Researcher: A histidine sits amid a largely hydrophobic helical surface on our target, a resolvase/invertase-type recombinase catalytic domain-containing protein from Frankia.

The target sequence is MTTARSAAFGYIAVQHADEAEIEQFHDELMAYAKDHTLAIVEIYVDRRIIPGSLLRPGLDILISSLKEYDSARVLVPTADHLSPADSVRTAILAHLTALRAVVVVTA

The starting minibinder, 77 residues long, is NFEGLSPAEQPREIAIELGLHLLKALAKDVGEEEAERGVEELREFRRKNPNATAKELAEETDRLMDRAKERFEAKNQ

Here is the predicted structure of the unmutated complex.
């Protein structure tokens, strides 16, 4: 019998490469995980995202990592990190849900 | 550019574009041949299922990624 593998991940996406802002989001995700007894495997970060573009290397790596698990939680500071555009966010959520991931908004 | 689409069409078209992107990005793990085959399979799925929802397109993408990985692993055992 194979034991189901479960994981928690973080995802941060910013339009500007403000490292202080990224560090603050990182600390918020780590604090949330600690408060909820979650062990974060990794936090992926996309810098200088362009609205409307699907070019998100950190998200690509996150998705690749998620395929190695039977279930996962994906912690984001706000839903806007997936995308500020509703239709893009809906499409990204569809793909994450297909991977049996549950998105958790920590803020 | 998705602005000319209805509310139901926008998520579907973005979901397929993201699916194609994810399958193309898989090349670093399964090689170009298997990644390109997956891309063509998703395009064919869309042609055969023109009304597939964003959910259905995402589910098919996940399945095709698994199949590409399985084909790669079978070749490299």
């Amino acid at each position: 019998m194979t034991t189901a593998r479960s994981a928690a991940f973080g995802y941060i996406a910013v339009q500007h490469a403000d490292e202080a802002e990224i560090e603050q989001f990182h600390d918020e995700l780590m604090a949330y995980a600690k408060d909820h007894t979650l062990a974060i495997v990794e936090i992926y970060v996309d810098r200088r995202i362009i609205p409307g573009s699907l070019l998100r290397p950190g998200l690509d790596i996150l998705i690749s990592s998620l395929k190695e698990y039977d279930s996962a939680r994906v912690l984001v500071p706000t839903a806007d990190h997936l995308s500020p555009a509703d239709s893009v966010r809906t499409a990204i959520l569809a793909h994450l849900t297909a991977l049996r991931a549950v998105v958790v908004v920590t803020a | 550019n998705f602005e000319g689409l209805s509310p139901a069409e926008q998520p579907r078209e973005i979901a397929i574009e993201l699916g194609l992107h994810l399958l193309k990005a898989l090349a670093k793990d399964v090689g170009e041949e298997e990644a390109e085959r997956g891309v063509e399979e998703l395009r064919e799925f869309r042609r055969k299922n023109p009304n597939a929802t964003a959910k259905e397109l995402a589910e098919e993408t996940d399945r095709l990624m698994d199949r590409a990985k399985e084909r790669f692993e079978a070749k490299n055992q």

How do they meet?

Modeller: The structures and binding effects discussed here are all computed, not measured. That histidine, target His95, is surrounded by Ala15, Leu18 and Leu22 from binder helix 1, and Ala58 and Thr61 from binder helix 3. Nearby, binder Asp62 and Asp66 form salt bridges with target Lys67. Each step mutates the baseline, meaning the best binder so far, and is compared with it.

Researcher: What do A58H and T61S do in helix 3?

Modeller: They greatly reduce predicted binding. Both original residues touch target His95, with the alanine also against target Ala94, and the variant has no reliable placement. Histidine may crowd this spot, while serine loses a methyl group, but the effects cannot be separated.

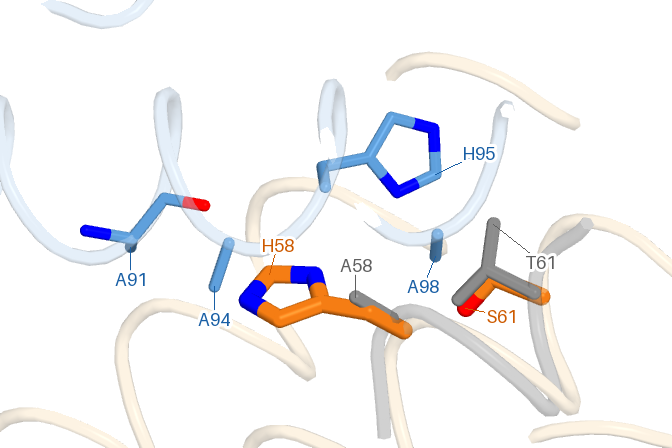
A58H and T61S near target Ala91, Ala94, His95 and Ala98, with old side chains gray, new ones orange and target residues blue. These views use one predicted model apiece and draw its polar contacts as dashes; some don't hold up in repeat predictions, and the text doesn't count them.

Researcher: What about L18K, D29E, K55M and K69R together?

Modeller: Predicted binding is sharply reduced, and no convincing complex forms. Binder Leu18 rests against target Ile92 and His95, whereas the other three positions make little or no contact. Putting a charge into that hydrophobic patch is a plausible cause.

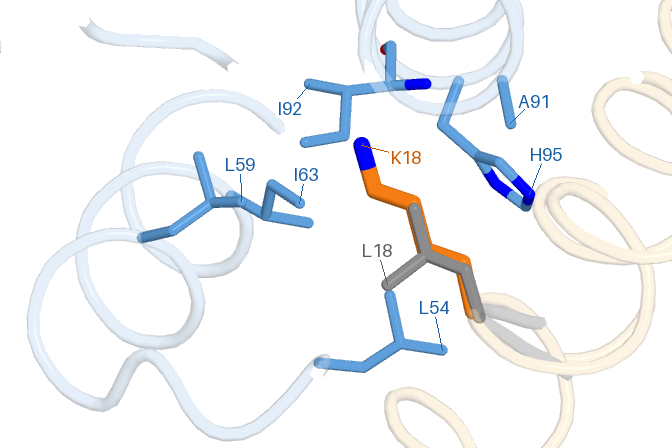
L18K overlaid on the earlier pose, near target Leu54, Ile92 and His95.

Researcher: And H21F, F45Y, D66K and F72Y?

Modeller: These also greatly reduce predicted binding, leaving the docking uncertain. Phenylalanine cannot keep binder His21's hydrogen bond to target Asp60, and D66K puts a positive charge where target Lys67 had an acidic partner. Either could matter. Binder Phe45 and Phe72 have no consistent target contact.

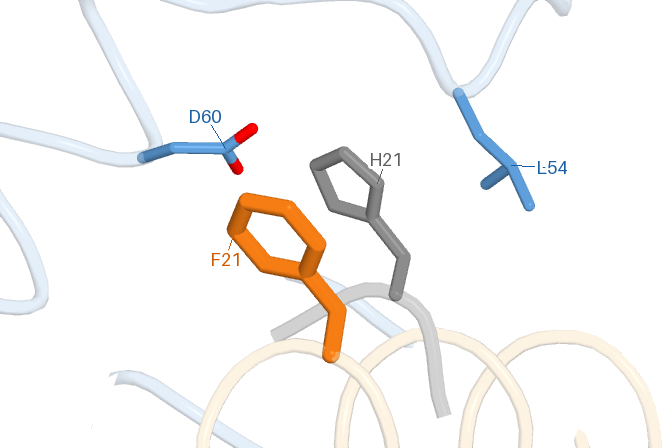
H21F beside target Leu54 and Asp60.

Researcher: How does Q10H fare alone, in helix 1?

Modeller: Predicted binding is reduced. Binder Gln10 only grazes target Ser87, and histidine finds no lasting partner. So small a contact change does not really explain the loss.

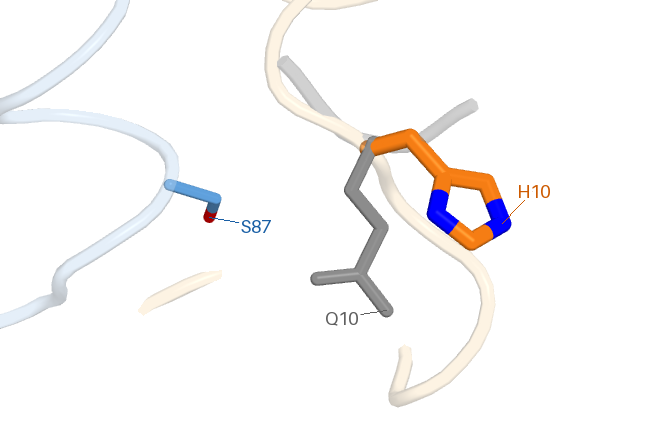
Q10H beside target Ser87.

Researcher: What happens with A25I, further along that helix?

Modeller: Predicted binding is greatly improved, and this becomes the baseline. Binder Ala25 has no regular contact with the target, but isoleucine reaches target Asp60. The larger side chain probably extends the interface by covering the aspartate's carbon atoms, since even charged residues offer some packing surface.

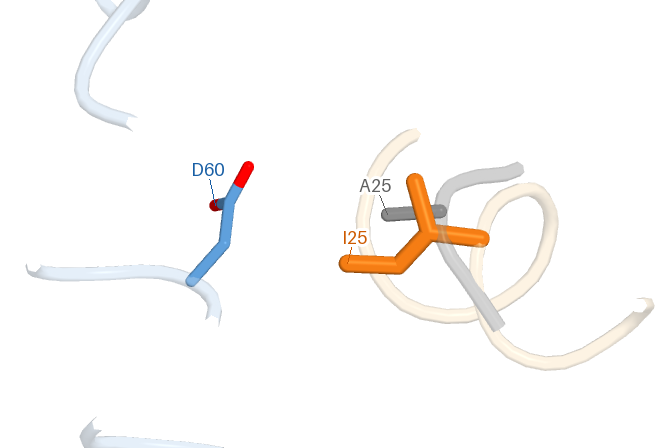
A25I beside target Asp60.

Researcher: With that carried forward, what do Q10R and L22M give?

Modeller: A large reduction in predicted binding. Arginine skims target Ser87 as glutamine does, and methionine keeps leucine's partners, target Ile63 and His95. The contacts leave this unexplained, although both replacements are more flexible and may cost more to hold still.

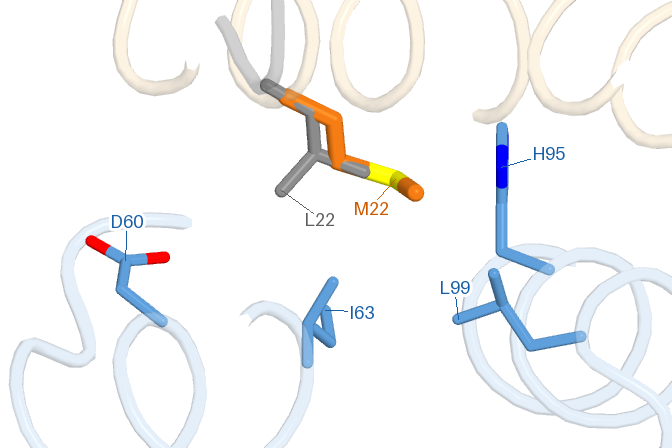
L22M among target Asp60, Ile63, His95 and Leu99.

Researcher: What does D62V do in helix 3?

Modeller: It leaves predicted binding essentially unchanged, so the baseline stays. Binder Asp62's salt bridges to target Lys67 and Arg100 give way to valine's contacts with target Ala98 and Leu99. Backbone hydrogen bonds with target Lys67 and His95 disappear, and binder Lys69 sits near the like-charged target Lys67. Hydrophobic packing may offset these costs.

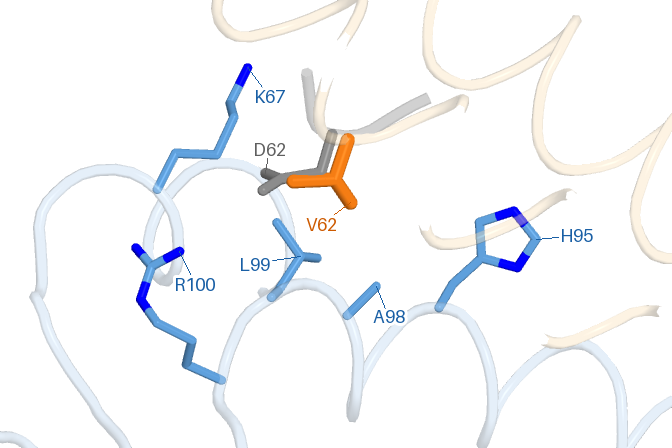
D62V near target Lys67, Ala98, Leu99 and Arg100.

Researcher: And a step combining P11A in helix 1 with K55L in helix 3?

Modeller: Predicted binding is improved, and both mutations join the baseline. Binder Ala11 keeps proline's contact with target Thr90 but loses target Ser87. Where lysine only brushes target Ala94, binder Leu55 lies against both it and target Thr97. Binder Ala15 and Glu59 also gain contacts with target Ala91 and Ala98, respectively. Leucine plausibly suits this methyl-rich surface, though neither mutation is tested alone.

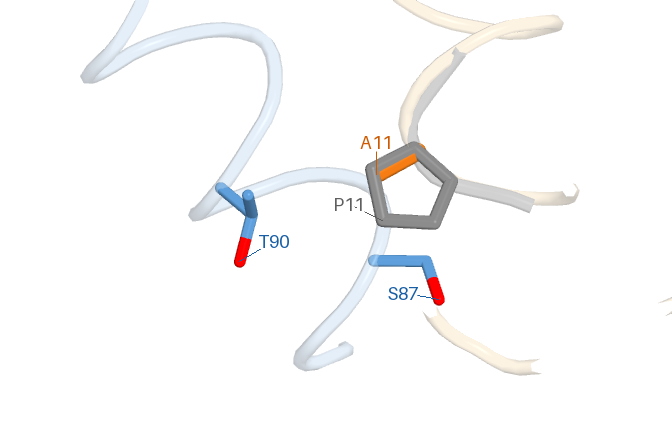
P11A beside target Ser87 and Thr90.

Researcher: How about A58H with D62W?

Modeller: Predicted binding is greatly reduced, and the binder sits differently. Binder His58 touches target His95 and Ala98, losing target Ala94. Binder Trp62 gives up the salt bridges, instead hydrogen-bonding to target Asp60 and leaning on target Ile63 and His95. The added bulk may not fit the original arrangement, and the new contacts evidently do not compensate.

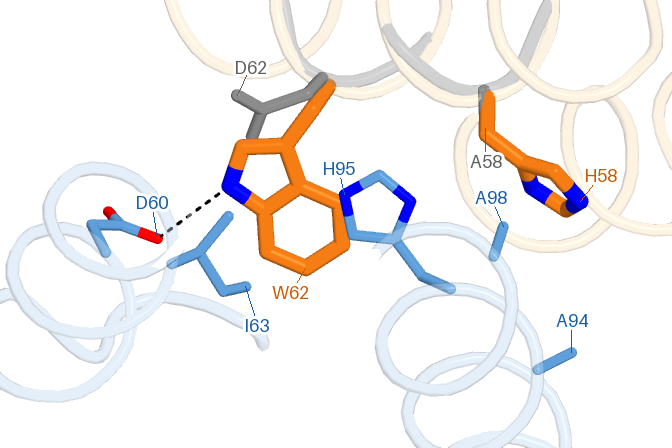
D62W and A58H near target Asp60, Ile63, His95 and Ala98, with the old binder overlaid on the new pose.

Researcher: What follows from Q10R, A15E, E17M and L22I, all in helix 1?

Modeller: A steep reduction in predicted binding, with no dependable docking. In the baseline, binder Gln10 now hydrogen-bonds to target Ser87, and binder Glu17 touches target Leu54. Binder Ala15 and Leu22 both adjoin target His95. Glutamate may be too large and charged for the alanine's place, but any of the four could contribute.

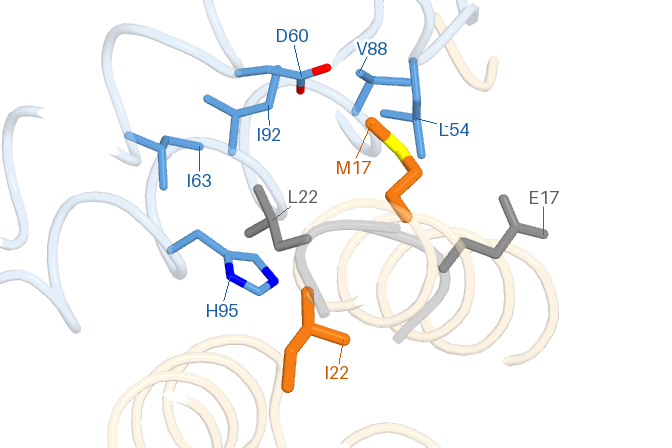
L22I and E17M overlaid on the earlier pose, near target Leu54, Ile63 and His95.

Researcher: What does D62V do on the present baseline?

Modeller: Predicted binding is again about the same, and aspartate stays. Valine trades the salt bridges for target Ala98 and Leu99, while binder Ala15 loses its contacts and binder Asp66 its salt bridge. This position seems able to use either charge pairing or compact hydrophobic packing.

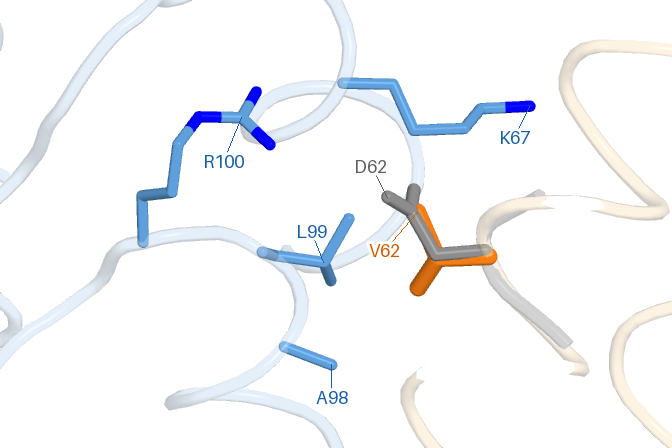
D62V among target Lys67, Ala98, Leu99 and Arg100.

Researcher: And I14L, I16F, L22Y and E73R?

Modeller: Together they improve predicted binding, so all four enter the baseline. Binder Leu14 retains target Leu54, Ser87 and Val88 but releases target Ala91, while binder Leu18 gains target Leu54 and Ala91. Binder Tyr22 keeps target Ile63 and His95, now offering a broad aromatic face, and binder Asp62 regains its backbone hydrogen bond with target Lys67. Binder Phe16 and Arg73 make no persistent contact. Helix 1 may settle more snugly, but no single mutation can take the credit.

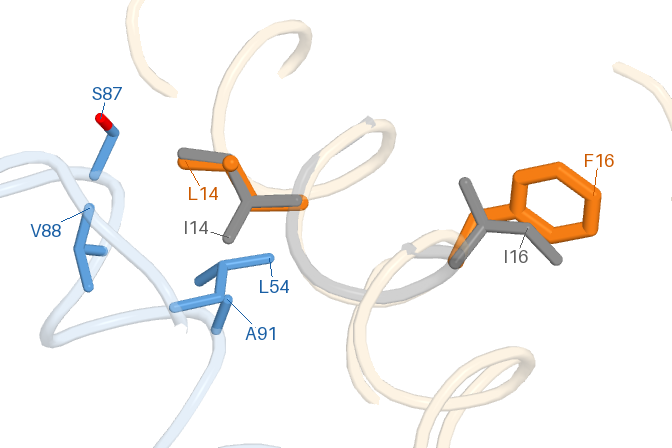
I14L and I16F, with target Leu54, Ser87, Val88 and Ala91.

Researcher: What comes of A15Y, I25H, D62E and M65W?

Modeller: Predicted binding is heavily reduced, and the binder's position becomes uncertain. All four alter interface residues, including binder Ile25 against target Asp60, and binder Asp62 and Met65 against target Lys67. Crowding is a reasonable suspicion, especially where tyrosine replaces the small alanine beside target Ala91 and His95.

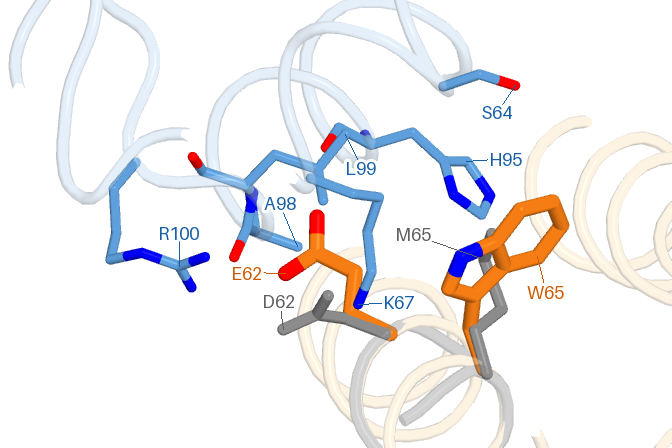
D62E and M65W overlaid on the earlier pose, near target Lys67, Leu99 and Arg100.

Researcher: How do L18F and I25T compare with the baseline?

Modeller: Predicted binding is about unchanged, and neither is kept. Phenylalanine preserves leucine's contacts and adds target Val88, but threonine scarcely reaches target Asp60, and binder Leu14 loses target Leu54. Gains and losses along helix 1 may cancel.

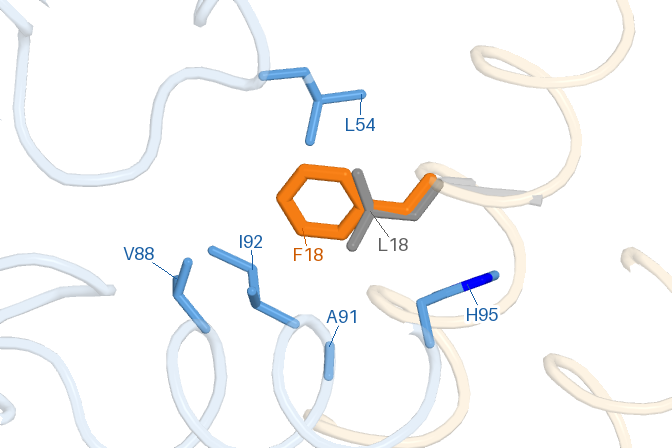
L18F among target Leu54, Val88, Ala91, Ile92 and His95.

Researcher: What about Y22F with A58T?

Modeller: The pair greatly reduces predicted binding, and no clear arrangement emerges. Both original residues flank target His95. Phenylalanine removes a hydroxyl, while threonine adds a branched side chain beside target Ala94. Both A58H variants also fare poorly, suggesting limited room at binder position 58, though it never changes alone.

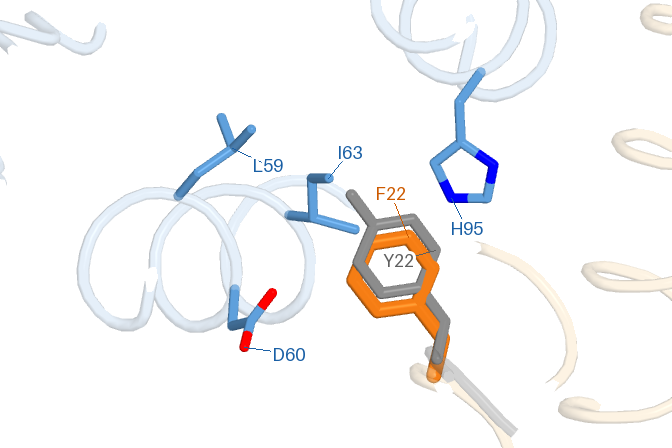
Y22F near target Leu59, Asp60, Ile63 and His95.

Researcher: And A11S, L18V, L55N and E59F?

Modeller: Predicted binding is much reduced, without a trustworthy placement. Valine shortens binder Leu18 in the central hydrophobic patch, while serine and asparagine put polar groups at contacts with target Thr90 and Ala94. Phenylalanine adds bulk by target Ala98. Packing probably suffers on both binder helices.

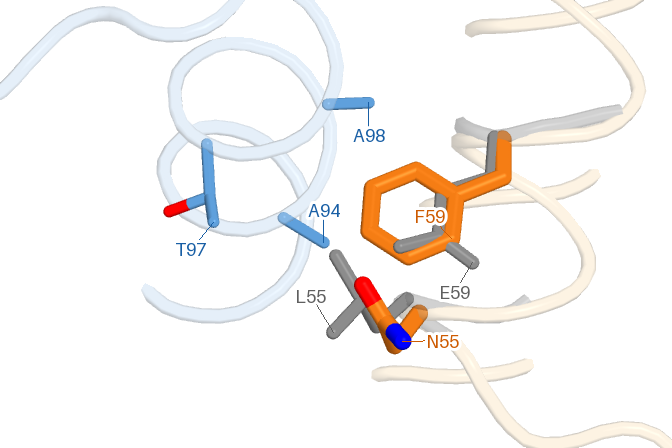
L55N and E59F overlaid on the earlier pose, beside target Ala94, Thr97 and Ala98.

Researcher: What happens with A11P and E59Y?

Modeller: Predicted binding holds roughly level, so the baseline remains. Proline touches target Ser87 as well as Thr90, but binder Gln10 loses its hydrogen bond to that serine. Tyrosine meets target Ala98, as glutamate does. Tolerance of proline hints that K55L matters more than P11A in their shared step, without proving it.

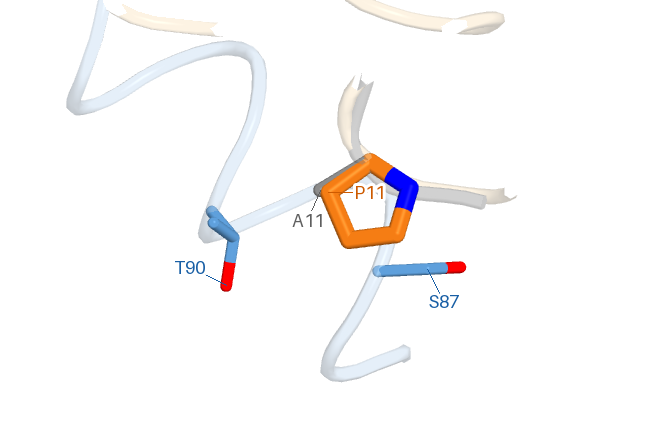
A11P beside target Ser87 and Thr90.

Researcher: What about A11G and G19F in helix 1?

Modeller: They strongly reduce predicted binding, leaving no well-defined complex. Glycine removes the methyl group resting on target Thr90 and tends to loosen helices. Binder Gly19 lies just within reach of target His95, so phenylalanine there may collide with it.

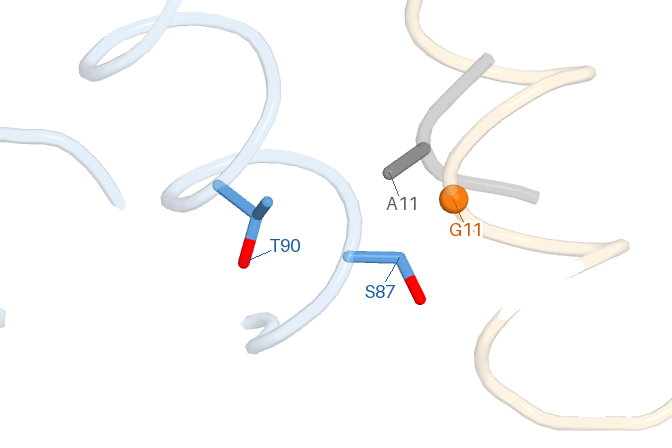
A11G beside target Ser87 and Thr90.

Researcher: Which design is best overall?

Modeller: The one carrying P11A, I14L, I16F, L22Y, A25I, K55L and E73R. Its predicted binding is greatly improved over the start, and its interface is modelled with confidence.

Its sequence is NFEGLSPAEQARELAFELGLHYLKILAKDVGEEEAERGVEELREFRRKNPNATALELAEETDRLMDRAKERFRAKNQ

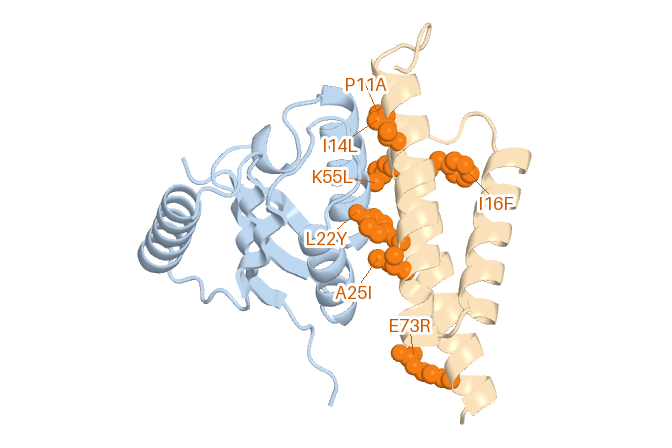
The whole final complex, with the target pale blue, the binder pale orange and side chains that differ from the start as orange spheres.

Researcher: So what does this target want from a binder?

Modeller: The predictions favor two helices enclosing target His95, with small residues at binder positions 15, 19 and 58 and larger hydrophobic or aromatic ones at 14, 18 and 22. Binder Ile25 against target Asp60 is the clearest individual gain, and binder Leu55 appears to suit target Ala94 and Thr97. The favored design also pairs binder Gln10 with target Ser87, binder His21 with target Asp60, and binder Lys69 with target Glu68. Binder Asp62 and Asp66 face target Lys67, although valine serves about equally at 62.

The predictions disfavor bulk at the small positions, charge or lost volume at binder position 18, and a positive charge at binder position 66. Those warnings come from combined mutations, so each is an inference.